User: The target is the DUF1801 domain-containing protein from Aquibium.

Target sequence: MAETFESVDTYLEALPELPRTIMVRIRELIASVAPGAQEAIRYGMPTALLDGASIVYYAAWKRHVGLYPVYRGSPDYEEKIAPWRDWKDTVRFPLETEVPYDVIELIVTAQVARLRQERDPA

Starting minibinder: MELSEEEKRVRRLLRAMVEEFRERRRSGEESDAELRREALEIASFVIRSAGANDDGLIDYLIRMLQ

Predicted starting complex, target first:
């Protein structure tokens, strides 16, 4: 019995409709913010890679979708994302709420900027 | 006693983490310490997200990532 997902497509196909809709939208947001990123499954979960480094992992759970790690940022950034921070560097969005895709876009944008700084410190 | 579906999923994810670690270690592009730290961090987030008890899961992962 192997529930290994070899691609983001197969991971998404296995989901119920509600979490699948949310996860597809997150996938699209990441592709929009980072058009050069490569989709991957790492640690059994969807992610997107810039030059081999993960922007963020995103996964569906029983009652929520989680993003991690979501690193700390400026006070203004933290204020905007605070309602969805859960524990340490995790963020979660309950499935039966209106998911704030503008906040997710903000997170993904910050994560991409952080990776580019780490790879090209000047 | 049978594991819940979320506990089964966590155990599958931990096994995938061990396999990912072994594959990336073989490539030699990243240090063992960096790979180990990443896997342990993600595992803690996964256990939390699933609502699973950590009853030795992190200790198991530490042993498998040696």
């Amino acid at each position: 019995m192997a529930e290994t997902f070899e691609s983001v497509d197969t991971y998404l196909e296995a989901l119920p409709e509600l979490p699948r809709t949310i996860m597809v939208r997150i996938r699209e947001l990441i592709a929009s913010v980072a058009p050069g990123a490569q989709e991957a499954i790492r640690y059994g979960m969807p992610t997107a890679l810039l030059d081999g480094a993960s922007i963020v992992y995103y996964a569906a759970w029983k009652r929520h979708v989680g993003l991690y790690p979501v690193y700390r940022g400026s006070p203004d950034y933290e204020e905007k994302i605070a309602p969805w921070r859960d524990w340490k560097d995790t963020v979660r969005f309950p499935l039966e709420t209106e998911v704030p895709y503008d906040v997710i876009e903000l997170i993904v944008t910050a994560q991409v900027a952080r990776l580019r700084q780490e790879r090209d410190p000047a | 006693m049978e594991l819940s579906e979320e506990e089964k999923r966590v155990r599958r994810l931990l096994r995938a983490m061990v396999e990912e670690f072994r594959e990336r270690r073989r490539s030699g592009e990243e240090s063992d310490a960096e790979l180990r730290r990443e896997a342990l961090e993600i595992a803690s987030f996964v256990i939390r997200s699933a609502g699973a008890n950590d009853d030795g899961l992190i200790d198991y992962l530490i042993r498998m990532l040696q």

Advisor: All structures and outcomes here are computed predictions, with no experimental confirmation.

User: Binder Glu6 rests against target Lys62, and binder Glu38 hydrogen-bonds to target Tyr43 and Tyr57. Does changing glutamate 6 to methionine and glutamate 38 to glutamine make association less stable?

Advisor: Yes, predicted association is less stable. Met6 adds contact with target Trp61, but Gln38 keeps only the Tyr43 bond. Either replacement could be responsible.

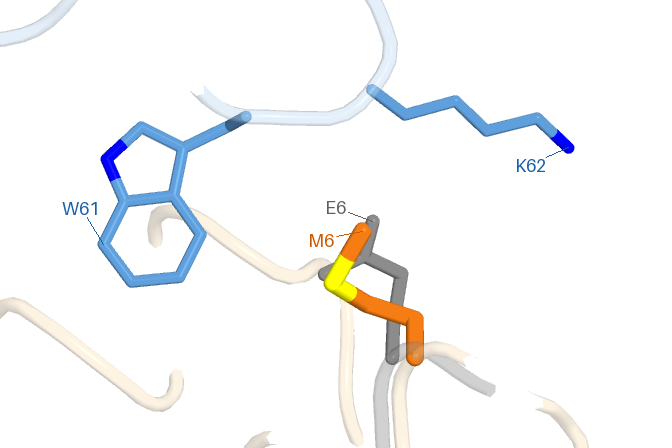
Glutamate 6 to methionine beside target Trp61 and Lys62, with the old side chain gray, the new orange and target residues blue. Dashes in these pictures mark polar contacts in a single prediction; the description keeps to bonds found in a majority of the models.

User: Does glutamate 38 to arginine alone, at those same tyrosines, favour or disfavour binding?

Advisor: Neither, in the model. Arg38 lies against target Tyr43 without either hydrogen bond, and binder Arg24 loses its bond to that tyrosine. A new bond from binder Ser49 to target Tyr68 may compensate.

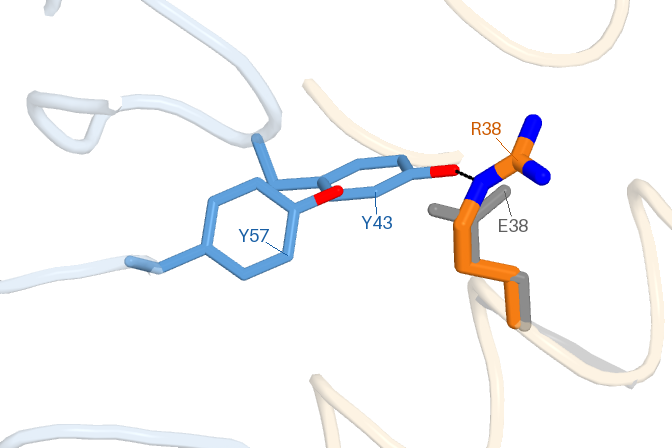
Glutamate 38 to arginine beside target Tyr43 and Tyr57.

User: Binder Arg9 hydrogen-bonds to the target's Tyr11 and Ala60 backbone and touches its Trp61. Is the arginine 9 to valine mutant worse than the running best, still the starting design?

Advisor: Yes, predicted binding is worse. Val9 makes no lasting target contact, probably because it is too short.

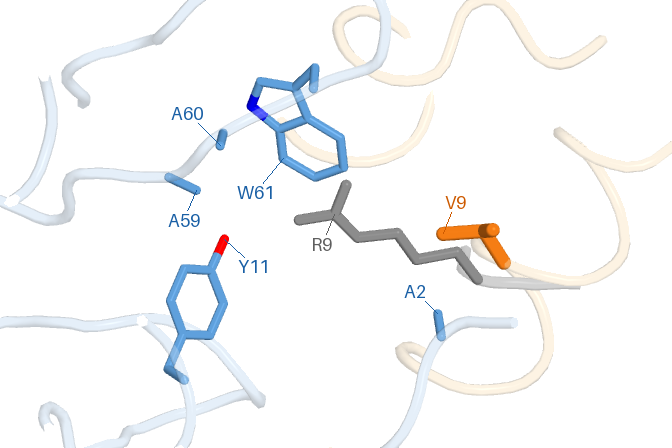
Arginine 9 to valine near target Tyr11, Ala60 and Trp61.

User: Binder Ile42 touches target Tyr43 and Tyr57, while binder Arg48 pairs with target Asp86 and touches Trp87. Do isoleucine 42 to leucine and arginine 48 to histidine destabilise association?

Advisor: No, modelled association becomes more stable, and this mutant becomes the running best. Leu42 also reaches target Met45, while His48 hydrogen-bonds to Asp86 and stays against Trp87. Better hydrophobic fit may help, though neither replacement is tested alone.

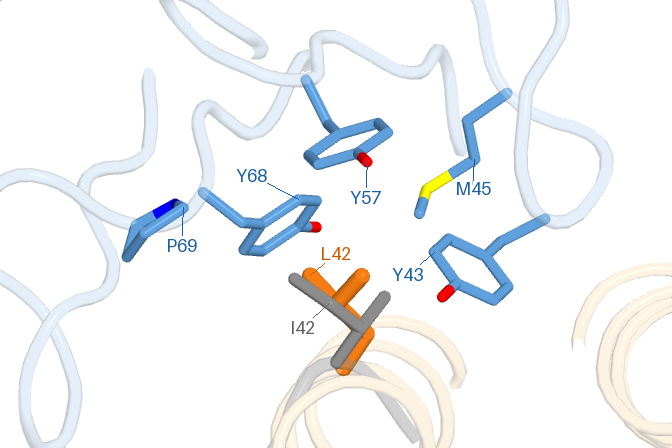
Isoleucine 42 to leucine among target Tyr43, Met45 and Tyr57.

User: Binder Ala50, like Arg9, touches target Trp61. Comment on whether arginine 9 to alanine with alanine 50 to serine favours binding.

Advisor: It disfavours predicted binding. Ser50 still meets Trp61, but Ala9 loses all of arginine's contacts, suggesting the same lack of reach as valine.

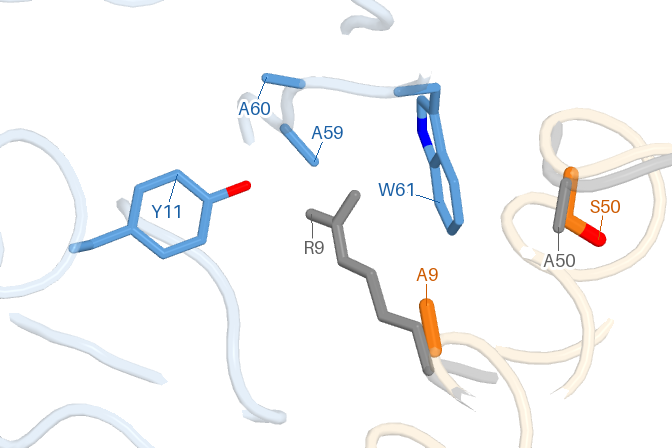
Arginine 9 to alanine and alanine 50 to serine near target Ala60 and Trp61.

User: Binder Arg24 lies against target Arg42 and hydrogen-bonds to target Tyr43, which binder Leu35 grazes. Is arginine 24 to methionine with leucine 35 to alanine worse than the running best?

Advisor: Yes, predicted binding is far worse. Ala35 still grazes Tyr43, but Met24 disengages. Binder Glu20 loses its salt bridge to Arg42, and binder Glu38 its bond to Tyr43. Disrupting this polar network may outweigh relieving the repulsion between arginines.

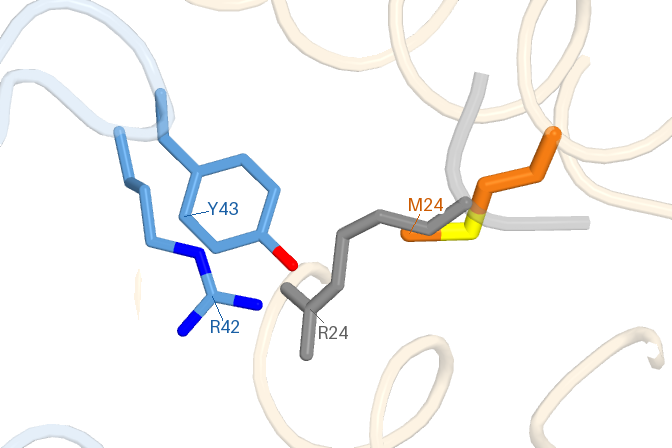
Arginine 24 to methionine near target Arg42 and Tyr43.

User: Binder Arg12 skims target Met1, and binder Glu19 has no regular partner. Do arginine 12 to methionine and glutamate 19 to histidine make association less stable?

Advisor: No, computed stability is about the same, so neither is kept. Met12 brushes target Glu3 and His19 meets target Ala2, apparently peripheral contacts.

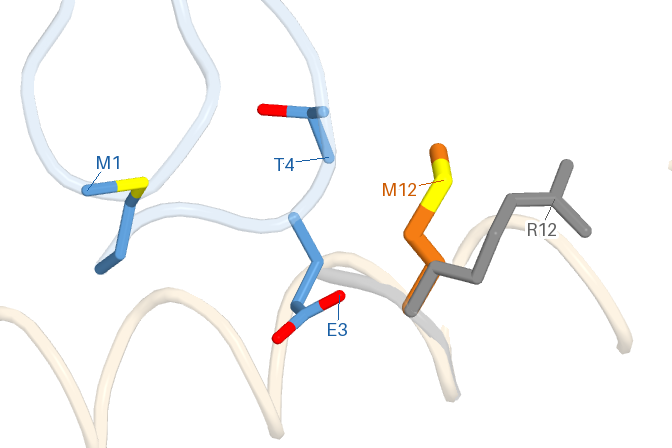
Arginine 12 to methionine near target Met1, Glu3 and Thr4.

User: Binder Glu2 sits in a loop off the interface. Does glutamate 2 to lysine favour or disfavour binding?

Advisor: It is predicted to do neither and is not kept. Lys2 also stays clear of the target, which likely makes the charge reversal immaterial.

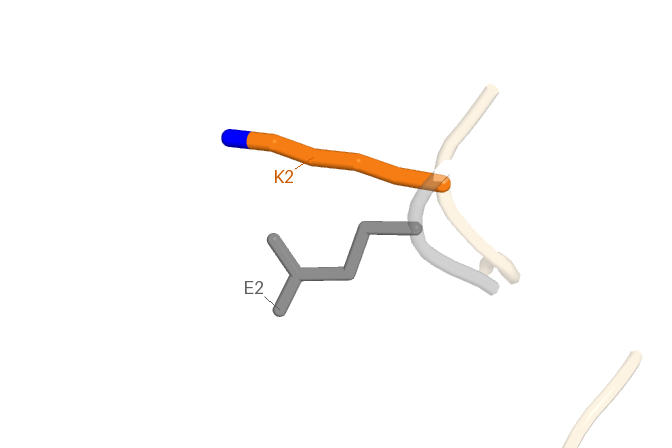
Glutamate 2 to lysine, with no target residue close enough to draw.

User: Binder Ala39 grazes target Tyr43, and binder Leu42 contacts target Tyr43, Met45 and Tyr57. Is alanine 39 to leucine with leucine 42 to phenylalanine worse than the running best?

Advisor: Yes, it is predicted to be worse. Leu39 gains nothing, and although Phe42 adds target Pro69, binder Glu20 loses its salt bridge. The extra bulk may shift how the helices sit.

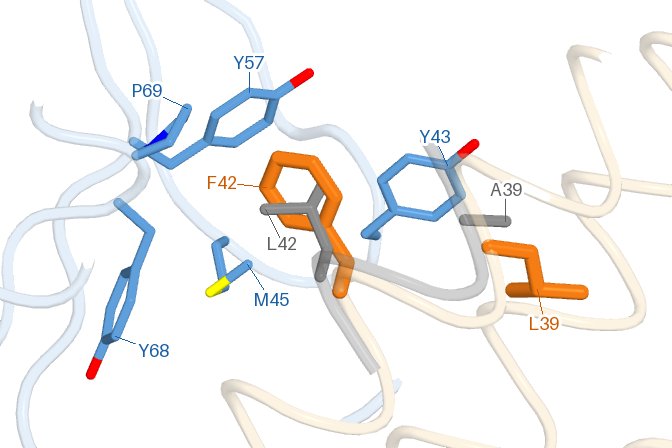
Leucine 42 to phenylalanine and alanine 39 to leucine near target Tyr43, Met45 and Tyr57.

User: Binder Glu6 now bonds to the target's Lys62 backbone, and binder Arg9 to target Tyr11 and Ala60. Do glutamate 6 to lysine and arginine 9 to tryptophan destabilise association?

Advisor: Yes, modelled association is much less stable. Lys6 loses contact, perhaps repelled by Lys62, and Trp9 touches target Trp61 without either of arginine's hydrogen bonds.

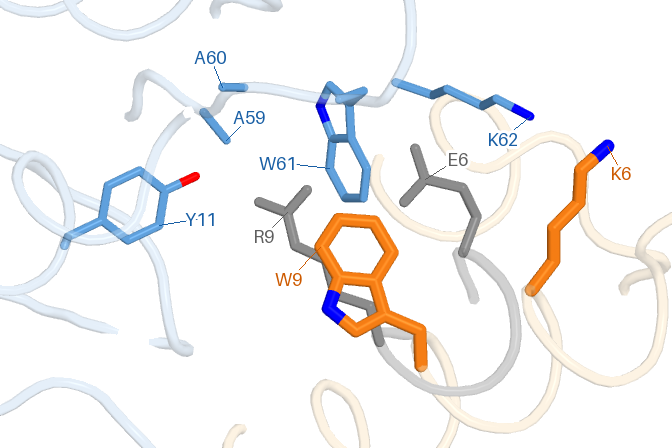
Arginine 9 to tryptophan and glutamate 6 to lysine near target Trp61 and Lys62.

User: Binder Phe45 nestles among target Tyr68, Pro69, Trp87, Asp89 and Thr90. Comment on whether phenylalanine 45 to leucine favours binding.

Advisor: It disfavours binding in the model. Leu45 touches the same residues but probably fills the space less well than an aromatic ring. Binder Glu38 and His48 also lose bonds to target Tyr57 and Asp86, respectively.

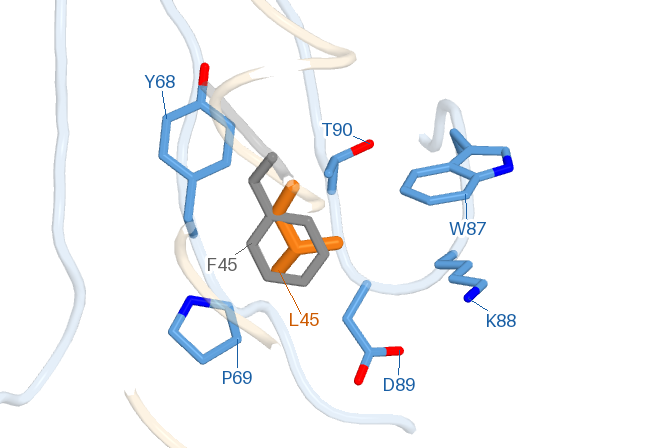
Phenylalanine 45 to leucine among target Tyr68, Pro69 and Trp87.

User: Binder Leu13 contacts target Gly44 and Trp61, while binder Arg12 skims target Met1. Is arginine 12 to glycine with leucine 13 to arginine worse than the running best?

Advisor: No, they are comparable in predicted binding, and the running best stands. Arg13 retains Trp61. Binder Arg9 loses both hydrogen bonds, possibly offset by gains such as a bond from binder Glu20 to the target's Tyr43 backbone.

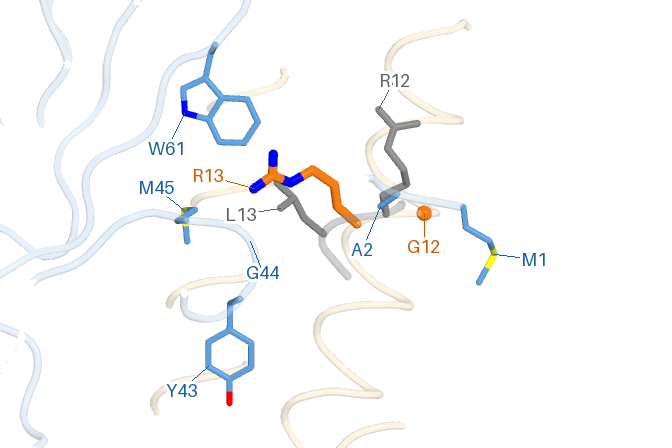
Leucine 13 to arginine and arginine 12 to glycine near target Ala2, Gly44 and Trp61.

User: Binder Ala16 brushes target Tyr43 and Gly44, and binder Glu38 bonds to target Tyr43 and Tyr57. Do alanine 16 to arginine and glutamate 38 to tyrosine make association less stable?

Advisor: Yes, computed stability falls. Arg16 reaches target Thr4, and Tyr38 touches both tyrosines without hydrogen bonds. Since Arg38 loses those bonds harmlessly, that loss alone does not explain the result.

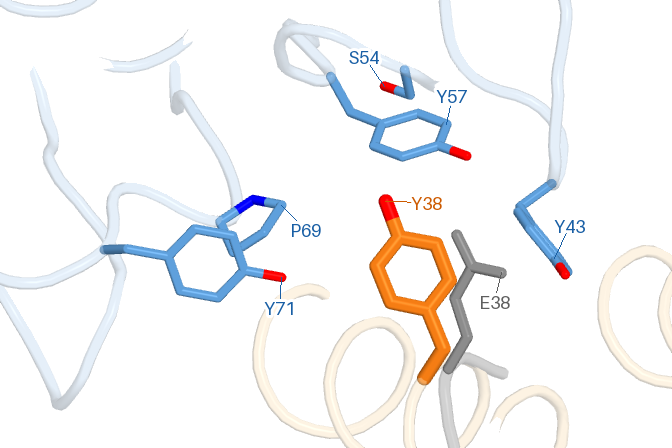
Glutamate 38 to tyrosine beside target Tyr43 and Tyr57.

User: Binder Ser49 touches target Trp61 and hydrogen-bonds to target Tyr68. Does serine 49 to asparagine favour or disfavour binding?

Advisor: It strongly disfavours predicted binding. Asn49 bonds to target His64 and leans on Tyr68, but gives up both original interactions. The new bonds apparently do not repay the cost of accommodating the amide.

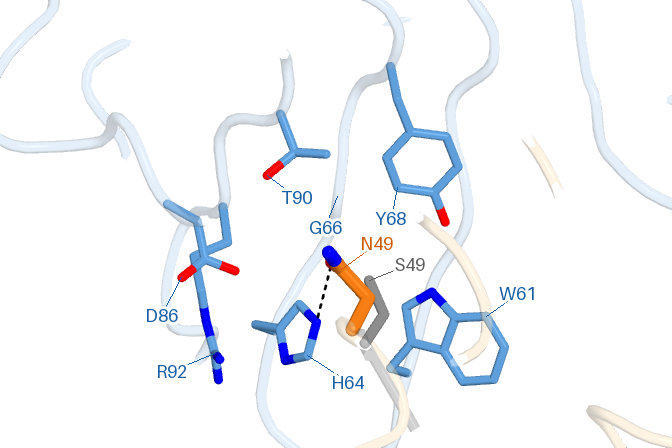
Serine 49 to asparagine among target Trp61, His64 and Tyr68.

User: Binder Arg9 bonds to target Tyr11 and Ala60, and binder Ser44 touches target Trp87. Is arginine 9 to glutamine with serine 44 to arginine worse than the running best?

Advisor: No, it is predicted to bind better, and both replacements carry forward. Gln9 loses Tyr11 but keeps the target's Ala60 backbone bond and Trp61 contact, while Arg44 lies on Trp87. Glutamine seems long and polar enough, and arginine may cover the ring better, but their contributions cannot be separated.

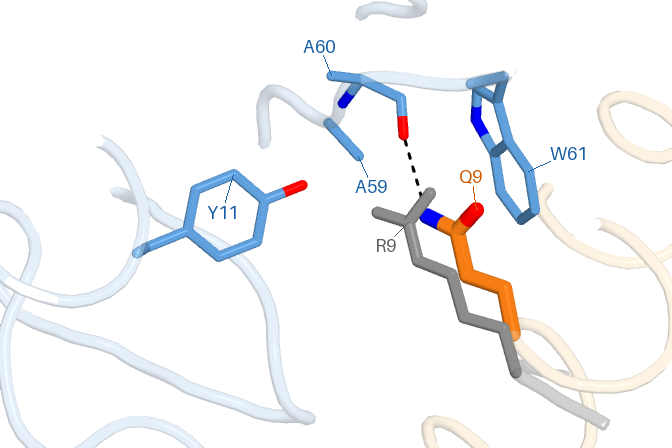
Arginine 9 to glutamine near target Tyr11, Ala60 and Trp61.

User: Binder Glu6 touches target Lys62, and binder Val46 touches target Met45 and Trp61. Do glutamate 6 to arginine and valine 46 to alanine destabilise association?

Advisor: Yes, predicted stability drops sharply. Arg6 disengages, Ala46 loses Met45, and binder Glu20 loses its salt bridge. Charge repulsion and a hydrophobic gap may both contribute.

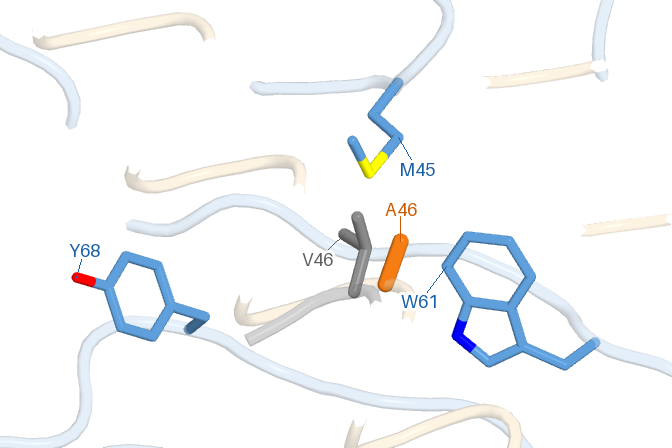
Valine 46 to alanine near target Met45, Trp61 and Tyr68.

User: Binder Ala16 now rests on target Tyr43, while binder Leu35 has no lasting contact. Comment on whether alanine 16 to leucine with leucine 35 to glutamate favours binding.

Advisor: It disfavours modelled binding. Glu35 finds no partner, Leu16 only skims target Tyr43 and Gly44, and binder Arg24 and Glu38 lose their bonds to Tyr43. Added bulk or charge may unsettle that tyrosine's surroundings.

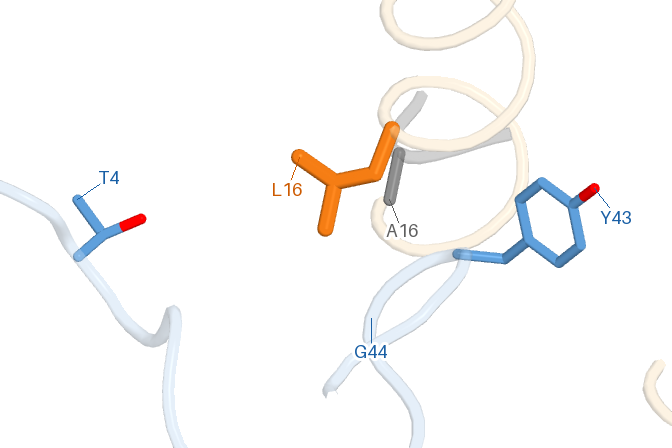
Alanine 16 to leucine near target Thr4, Tyr43 and Gly44.

User: Binder Glu6 rests against target Lys62. Is the glutamate 6 to aspartate mutant worse than the running best?

Advisor: No, predicted binding is better, making it the running best. Asp6 touches target Trp61 and Lys62 and hydrogen-bonds to the latter's backbone. The shorter side chain probably positions the same negative charge better.

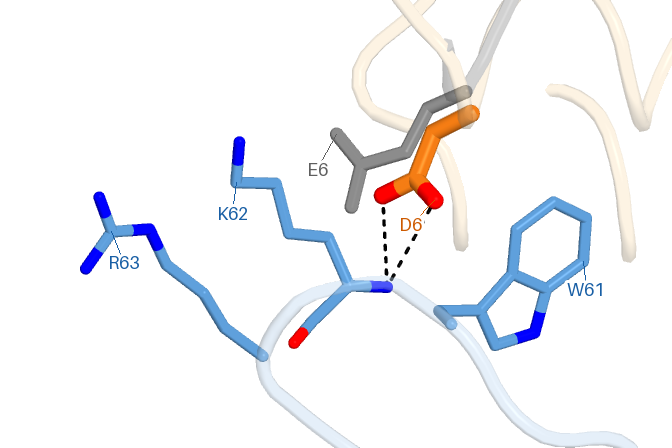
Glutamate 6 to aspartate beside target Trp61, Lys62 and Arg63.

User: Binder Ser49 touches target Trp61 and Tyr68, bonding to the latter. Does serine 49 to aspartate make association less stable?

Advisor: No, computed stability is about the same, so serine stays. Asp49 hydrogen-bonds to the target's Trp61, His64 and Tyr68 and forms a salt bridge with its Arg92. These gains may distinguish it from asparagine, yet be cancelled by burying a charge near target Asp86.

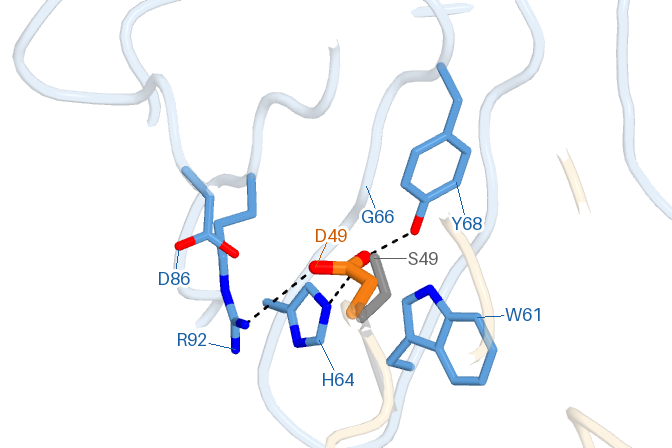
Serine 49 to aspartate among target Trp61, His64, Tyr68, Asp86 and Arg92.

User: Which design is best overall, and what does this target want?

Advisor: The best carries Asp6, Gln9, Leu42, Arg44 and His48. Its interface is confidently modelled, and it is predicted to bind far better than the start.

Final sequence: MELSEDEKQVRRLLRAMVEEFRERRRSGEESDAELRREALELARFVIHSAGANDDGLIDYLIRMLQ

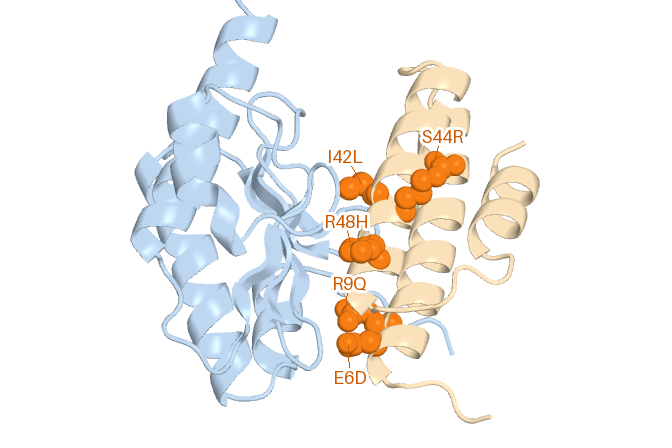
The final complex, with the target pale blue, the binder pale orange and side chains that differ from the start as orange spheres.

The predictions favour a hydrophobic centre, with binder Leu13, Leu42 and Val46 around target Met45 and neighbouring aromatics, and the binder's Phe45 ring against target Tyr68 and Trp87. Binder Arg44 and His48 also suit Trp87, though each arrives with another replacement.

Along target Ala60 to Lys62, they favour a short acid at binder position 6 and a hydrogen-bond donor with enough reach, such as glutamine, at 9. Around target Arg42 and Tyr43, they favour preserving the binder's polar network of Glu20, Arg24 and Glu38, although arginine is tolerated at 38. Position 49 takes serine or aspartate, while 2, 12 and 19 appear permissive.

The clearest things to avoid in the binder are valine at 9, leucine at 45 and asparagine at 49. Paired replacements also argue, less directly, against positive charge at 6, alanine or tryptophan at 9, bulk at 16, phenylalanine at 42 and alanine at 46.